# A minibinder against a RelE/ParE family toxin

The target is a bacterial type II toxin-antitoxin system RelE/ParE family toxin.

Target sequence: MQRWKIAFYENEDGNYPVQDYLFDGKNETDFIVIFNVIQRLSRIGQYLLDTNMAKRLGGDLYELRKNRHRIIYAQDGDRFILLSAFLKKTQKTPTKELIRAKKHLEKYRKTGKCLEFNIPDSR

Starting binder sequence: METKEERRLRLLRAILAKELPALLKEMKEDGASPELMTRAVEIWAQALAAGDGTEFYQFMRDYRASQ

Here is the predicted structure of the unmutated complex.
Amino acid sequence: MQRWKIAFYENEDGNYPVQDYLFDGKNETDFIVIFNVIQRLSRIGQYLLDTNMAKRLGGDLYELRKNRHRIIYAQDGDRFILLSAFLKKTQKTPTKELIRAKKHLEKYRKTGKCLEFNIPDSR
Amino acid sequence: METKEERRLRLLRAILAKELPALLKEMKEDGASPELMTRAVEIWAQALAAGDGTEFYQFMRDYRASQ
């Protein structure tokens, strides 16, 4: 049983940008390491910010980090909404990615639409 | 020193780690719904947690039979 709910943001087209990023099937070795970070977020919540796996971006936005992968998320009660994902090209999160994630969060707050991702508690 | 059970689990995890990306690619090419793809990953994660691939292998067989 996960302590925190994880969900994928749903866009206006009914698609899930973060799910598309994660489940593309092309990156065999990186999926496992990214999944482990998401699983840890579901277990310990924002205590993850005490590690190198998560970072506060400002405002209501946070970022999961593993290798070059970045997933921007927000907290909605006992749920973390995964808003956008990208490959790191610079040390700082690009302004365009922050704008995109903020747009996704605003839409999520209006619609409440998401796809739950039920992760078993393995520790 | 690795026990026989620890070796079994290590090999199982290695197999599962290879099988899921291949399945997700296949499902995406087939146009599987986002809900079904999420369910596949959930069952895969349950297999890792339990140390038992049976339900995940059955899911793969059932999915492929339905295509």
């Amino acid at each position: 049983m996960q302590r925190w709910k994880i969900a994928f943001y749903e866009n206006e087209d009914g698609n899930y940008p973060v799910q598309d990023y994660l489940f593309d099937g092309k990156n065999e070795t990186d999926f496992i390491v990214i999944f482990n970070v998401i699983q840890r977020l579901s277990r310990i919540g924002q205590y993850l910010l005490d590690t190198n796996m998560a970072k506060r971006l400002g405002g209501d936005l946070y970022e999961l980090r593993k290798n070059r992968h970045r997933i921007i998320y927000a907290q909605d009660g006992d749920r973390f909404i995964l808003l956008s994902a990208f490959l790191k090209k610079t040390q700082k999160t690009p302004t365009k990615e922050l704008i995109r994630a903020k747009k996704h969060l605003e839409k999520y707050r209006k619609t409440g639409k998401c796809l739950e991702f039920n992760i078993p508690d393995s520790r | 020193m690795e026990t026989k059970e620890e070796r079994r689990l290590r090999l199982l995890r290695a197999i599962l780690a290879k099988e899921l990306p291949a399945l997700l690619k296949e499902m995406k090419e087939d146009g599987a719904s986002p809900e079904l793809m999420t369910r596949a990953v959930e069952i895969w994660a349950q297999a890792l947690a339990a140390g038992d691939g049976t339900e995940f292998y059955q899911f793969m067989r059932d999915y492929r039979a339905s295509q």

Every structure and every effect on binding described here is computed by a prediction model, not measured.

## Binder side chains around target Phe23 and Phe117

Binding is evaluated for arginine in place of Lys28 together with lysine in place of Glu42, a pair predicted to hurt binding badly compared with the starting design. On binder helix 1, Lys28 only grazes target Asp20 and Phe23, whereas arginine hydrogen-bonds to the Asp20 backbone and lies against target Asp20 and Asp24. On helix 2, Glu42 rests on target Phe117 and Asn118 and hydrogen-bonds to the Asn118 backbone, while lysine hardly reaches target Asn118 and Pro120. Binder Ala45 also loses target Phe35 and Pro120, though binder Lys18 picks up target Glu28.

The loosened hold of helix 2 is a plausible cause, but this mutant cannot separate the two edits. The starting design remains the template, the best design so far and the one on which new edits are made.

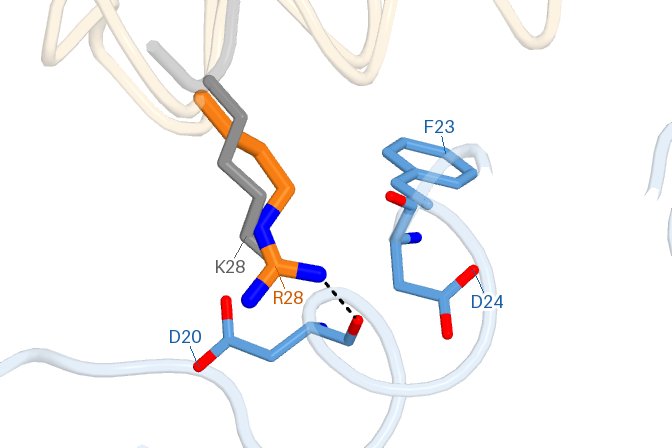
Arginine in place of binder Lys28 near target Asp20, Phe23 and Asp24, with the old side chain in gray, the new one in orange and target residues in blue. Each close-up shows one of several predicted models, with close polar atoms joined by dashes; a bond that most other predictions lack is treated as absent in the text.

Per the model, phenylalanine in place of Lys28 with alanine in place of Met37 probably lowers affinity for the target sharply. In the template, Met37 on binder helix 2 leans on target Phe23, and Lys28 brushes the same ring. The mutant cannot be placed on the target with confidence, so its contacts are unknown. Shortening the methionine could remove hydrophobic cover from Phe23, and phenylalanine may suit the nearby target aspartates poorly. Neither edit is kept.

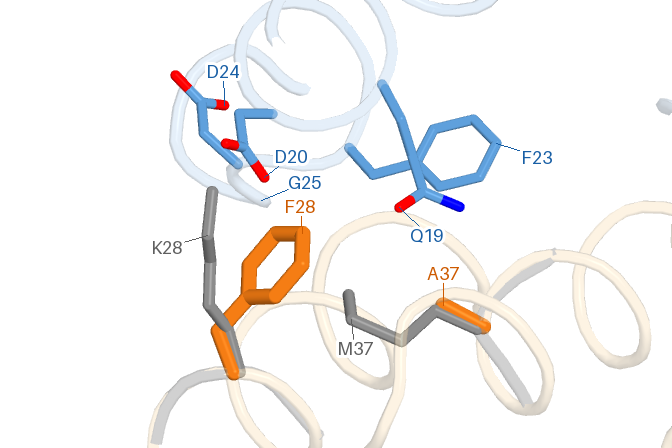
Phenylalanine in place of binder Lys28 and alanine in place of Met37, laid onto the template's pose beside target Gln19, Asp20, Phe23, Asp24 and Gly25.

On helix 2, isoleucine in place of Val41 in the binder greatly weakens predicted binding to the target. Valine sits against target Phe23 and Phe117. Isoleucine keeps both and also reaches target Phe31, so the contacts alone do not explain the loss. One inference is that these aromatic rings leave too little room for an extra carbon. The template keeps valine.

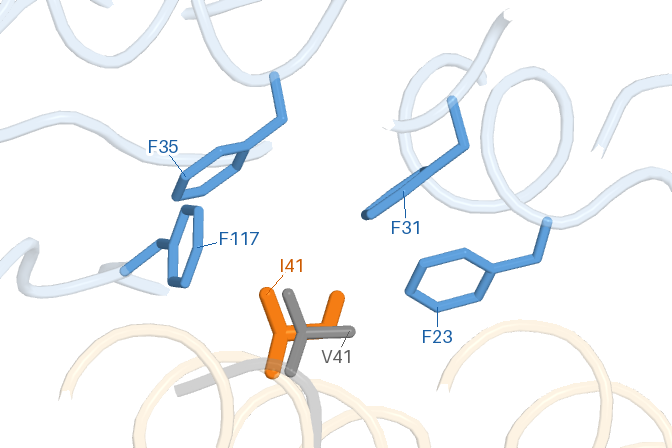
Isoleucine in place of binder Val41, among target Phe23, Phe31, Phe35 and Phe117.

Binding is evaluated for valine in place of Thr38 plus leucine in place of Ala45, both on helix 2, which together hurt modelled binding. Binder Thr38 hydrogen-bonds to target Gln19 and touches target Phe117. Valine has no hydroxyl to make that bond, and instead meets target Phe8, Phe23, Leu115 and Phe117. Binder Ala45 fits against target Phe35 and Pro120, while leucine contacts target Phe117, Ile119 and Pro120. Binder Pro21 and Leu24 also gain target Phe31.

The added hydrophobic contact apparently fails to make up for the lost hydrogen bond, the bulk at position 45, or both. The template is unchanged.

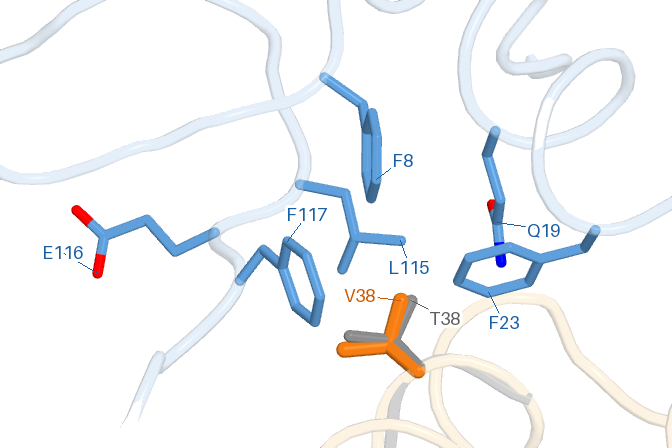
Valine in place of binder Thr38, with target Phe8, Gln19, Phe23, Leu115, Glu116 and Phe117.

## The rim of the interface

Per the model, glutamate in place of Ala49 probably does not alter affinity for the target. This alanine lies far along binder helix 2 and just skims target Ser122. Glutamate forms a salt bridge with target Arg43, hydrogen-bonds to target Gln39 and rests against target Pro120 and Ser122. The cost of taking water from a charged group and holding a flexible side chain still may cancel these gains. The edit is not carried forward.

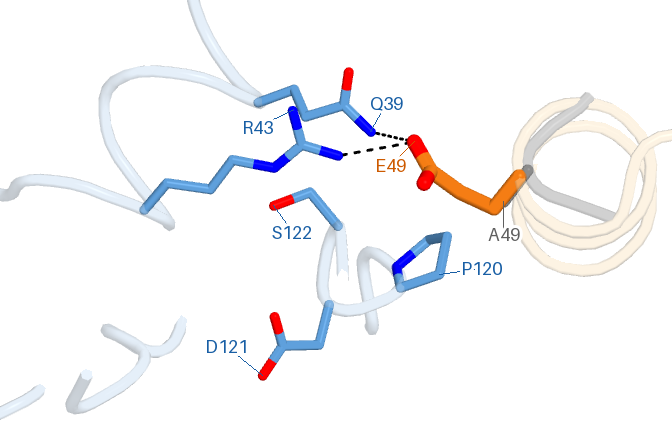
Glutamate in place of binder Ala49, near target Gln39, Arg43, Pro120, Asp121 and Ser122.

On helix 1, isoleucine in place of Ala17 in the binder strengthens predicted binding to the target. Both side chains contact target Ile32, and no new partner appears. The larger one may cover this hydrophobic residue a little better, although the contacts do not establish that as the reason. This mutant becomes the template.

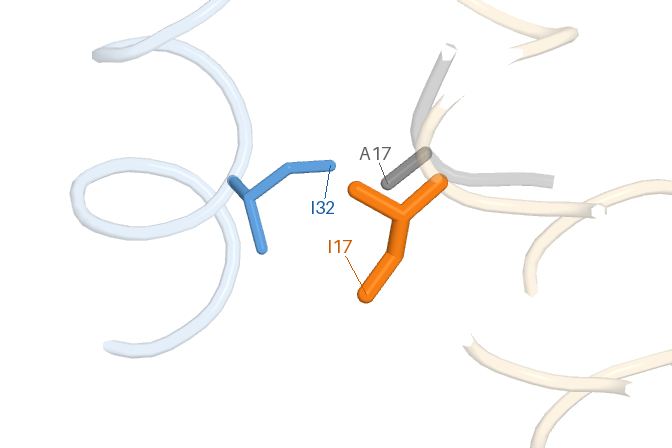
Isoleucine in place of binder Ala17, beside target Ile32.

Binding is evaluated for arginine in place of Lys18 with asparagine in place of Pro21, which together help predicted binding. In the current template, neither of these helix 1 residues holds a steady contact with the target. Asparagine hydrogen-bonds to the backbone of target Gly25 and lies against target Gly25 and Glu28. Arginine only brushes Glu28, which binder Ile17 now touches as well.

Replacing a proline also restores a backbone amide hydrogen and may let the helix settle differently. Neither edit can be credited alone, and both enter the template.

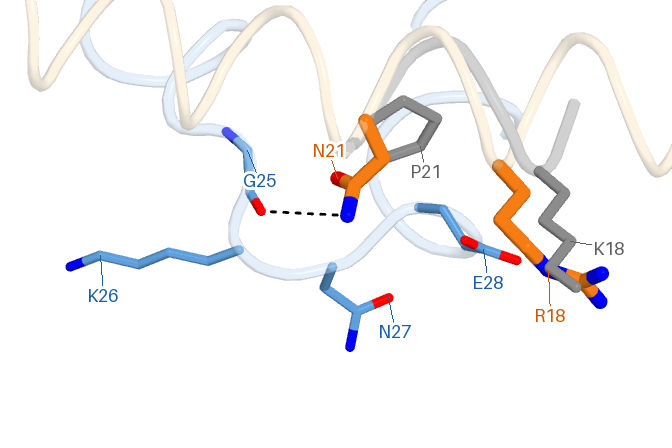
Asparagine in place of binder Pro21 and arginine in place of Lys18, with target Gly25, Lys26, Asn27 and Glu28.

Per the model, lysine in place of Glu35 probably leaves affinity about where it is. Near the start of binder helix 2, the glutamate makes only glancing contact with target Tyr16 and Leu115. Lysine lies against Leu115, presumably through its carbon chain, but finds no charged partner. That suggests charge matters little here, and the template keeps Glu35.

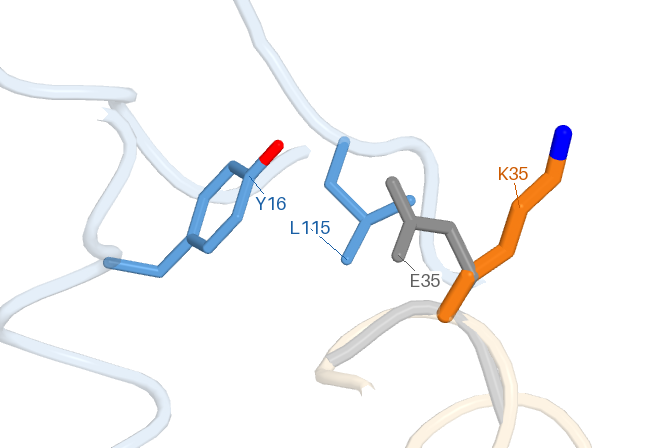
Lysine in place of binder Glu35, near target Tyr16 and Leu115.

Back on helix 1, glycine in place of Ile17 in the binder leaves computed binding about as is. Isoleucine rests on target Glu28 and Ile32, and glycine scarcely reaches either. Meanwhile, the backbone of binder Arg18 gains a hydrogen bond to Glu28, and binder Val41 gains target Phe31. These adjustments may offset the lost packing, so a large side chain at position 17 appears dispensable in this background. With no improvement, Ile17 stays.

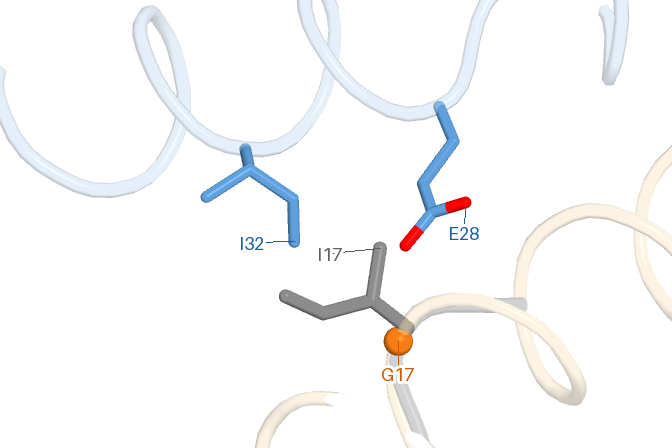
Glycine in place of binder Ile17, with target Glu28 and Ile32.

Binding is evaluated for leucine in place of Pro34, which is predicted to hurt binding severely. At the start of binder helix 2, the proline sits against target Tyr16 while its backbone hydrogen-bonds to target Gln19. The model finds no reliable placement for the mutant, leaving no new contacts to compare. Proline suits the first turn of a helix and often stacks on aromatic rings, so leucine may disturb both the local shape and the fit. The template retains Pro34.

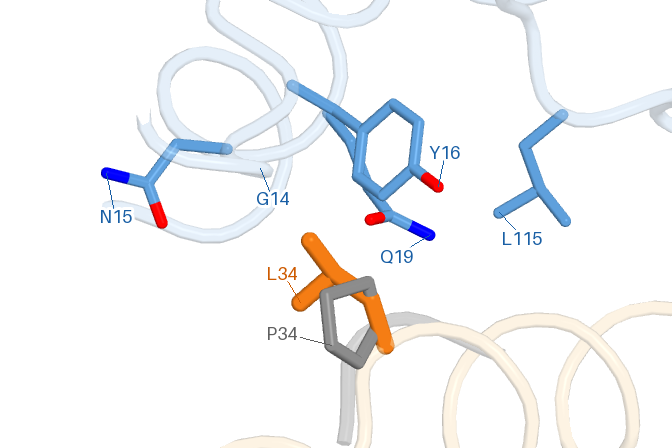
Leucine in place of binder Pro34, near target Gly14, Asn15, Tyr16, Gln19 and Leu115.

## The target's aromatic patch and its flanking loops

Per the model, valine in place of Asn21 probably boosts affinity for the target. This helix 1 position gives up its hydrogen bond and packing with target Gly25, and now meets target Asn27, Glu28 and Phe31. Binder Leu24 also gains Phe31, and binder Arg18 settles against Glu28 in a salt bridge. A compact hydrophobic side chain seems to suit the edge of the aromatic patch while letting its neighbours engage. Val21 joins the template.

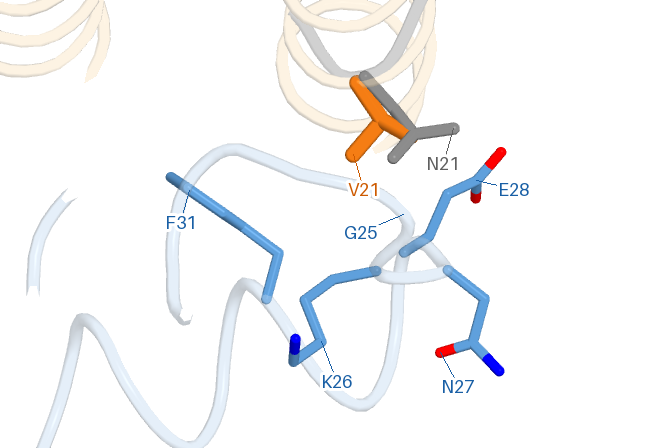
Valine in place of binder Asn21, with target Gly25, Lys26, Asn27, Glu28 and Phe31.

Midway along helix 2, proline in place of Glu42 in the binder greatly weakens modelled binding. Proline still touches target Asn118, but loses the glutamate's hydrogen bond to that residue's backbone and its contact with target Phe117. Binder Lys28, Ala45 and Gln46 lose target Asp24, Phe35 and Pro120 respectively, although binder Val41 gains Phe35.

Proline may distort the helix. The earlier mutant with lysine here loses the same hydrogen bond and Phe117 contact, which suggests that the glutamate's own interactions matter too. Glu42 stays in the template.

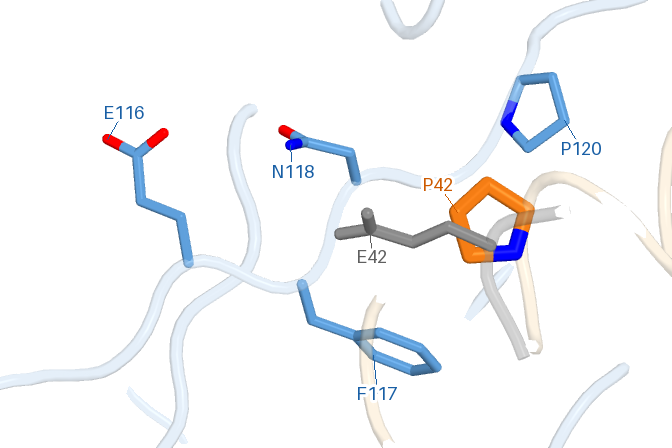
Proline in place of binder Glu42, beside target Glu116, Phe117, Asn118 and Pro120.

Binding is evaluated for alanine in place of Val41, which neither helps nor hurts predicted binding appreciably. In this template, the valine on binder helix 2 contacts target Phe23, Phe31 and Phe117, and alanine keeps all but Phe31. Taken with the isoleucine mutant, made on an earlier template, this suggests a site that tolerates shrinking much better than growth. Valine is retained.

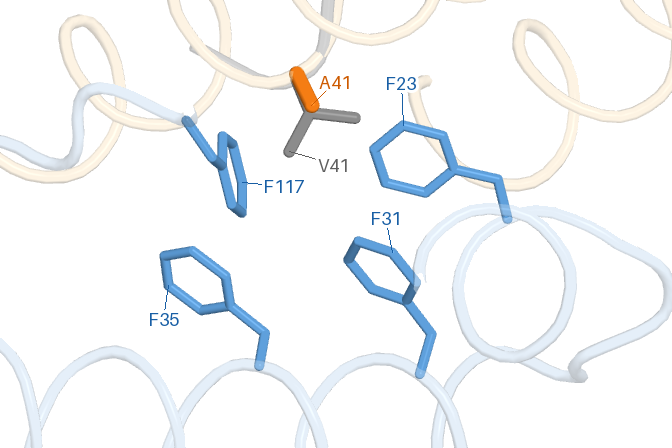
Alanine in place of binder Val41, among target Phe23, Phe31, Phe35 and Phe117.

Per the model, phenylalanine in place of Glu35 probably makes no real difference to affinity. The glutamate on binder helix 2 grazes target Tyr16 and Leu115, and the aromatic ring grazes only Leu115. Acidic, basic and aromatic side chains all fare alike here, as expected of a position that faces mostly toward solvent. The edit is dropped.

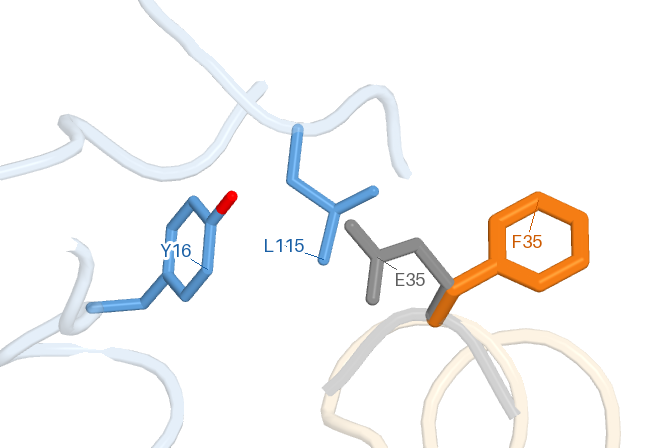
Phenylalanine in place of binder Glu35, near target Tyr16 and Leu115.

On helix 1, tryptophan in place of Val21 in the binder weakens predicted binding to the target. The large ring keeps target Glu28 and Phe31, loses target Asn27 and spreads over target Phe23, Asp24 and Gly25. Binder Lys28 gains packing with Phe23 and a hydrogen bond to its backbone, and binder Glu35 reaches target Leu115.

However, binder Ile17 and Arg18 both lose target Glu28, and the salt bridge goes too. Tryptophan may wedge this part of helix 1 away from the target, costing more than its own contacts return. The template keeps Val21.

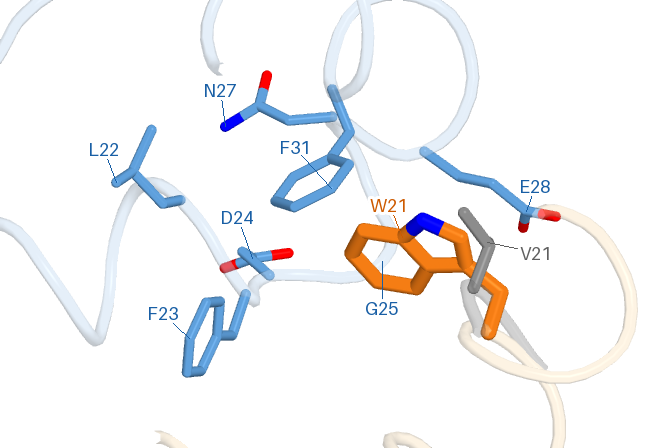
Tryptophan in place of binder Val21, with target Leu22, Phe23, Asp24, Gly25, Asn27, Glu28 and Phe31.

Binding is evaluated for arginine in place of Lys28 on its own, which has no clear effect on computed binding. In this template, the lysine on binder helix 1 forms a salt bridge with target Asp20 and touches target Asp24. Arginine loses Asp24 but preserves the bridge, so either positive side chain seems adequate. This points to lysine in place of Glu42 as the likelier cause of the first mutant's large loss, although the templates differ. Lys28 stays.

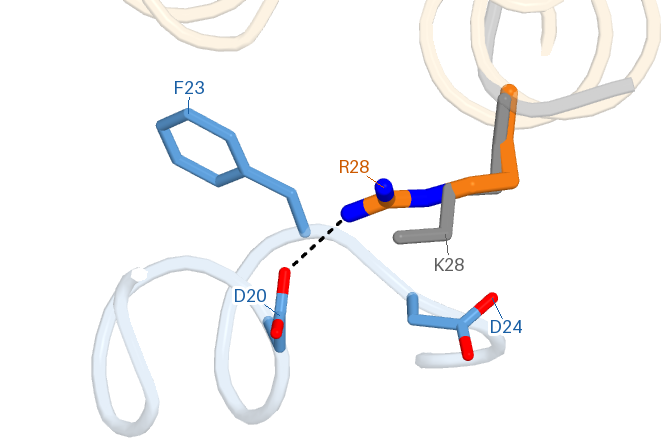
Arginine in place of binder Lys28, beside target Asp20, Phe23 and Asp24.

## The whole interface

The best design overall carries isoleucine in place of Ala17, arginine in place of Lys18 and valine in place of Pro21, all on helix 1. It is predicted to bind far better than the starting design, and its interface is modelled with confidence.

Final binder sequence: METKEERRLRLLRAILIRELVALLKEMKEDGASPELMTRAVEIWAQALAAGDGTEFYQFMRDYRASQ

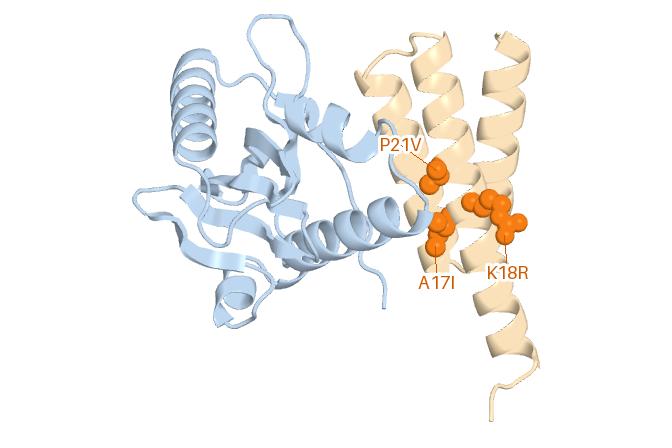
The whole final complex, with the target in pale blue, the binder in pale orange and the changed side chains Ile17, Arg18 and Val21 as orange spheres.

The predictions favor a binder that covers target Phe23, Phe31, Ile32, Phe35 and Phe117 with closely fitted hydrophobic side chains. Binder Leu20, Val21, Leu24, Met37, Val41, Trp44 and Ala45 supply that surface, though the case for Leu20, Leu24 and Trp44 rests on contacts alone. On helix 1, the favored set is isoleucine at 17 (glycine is tolerated), a compact valine at 21, and positive side chains at 18 and 28 facing target Glu28 and Asp20. On helix 2, it is proline at 34 against target Tyr16, valine or alanine at 41, and hydrogen bonds from Thr38 to target Gln19 and from Glu42 to the backbone of target Asn118.

The predictions disfavor tryptophan at binder position 21, leucine at 34, isoleucine at 41, and proline or probably lysine at 42. Phenylalanine at 28 with alanine at 37, and valine at 38 with leucine at 45, are disfavored as pairs. The edits tried at rim positions 35 and 49 bring no predicted gain, even when they add contacts.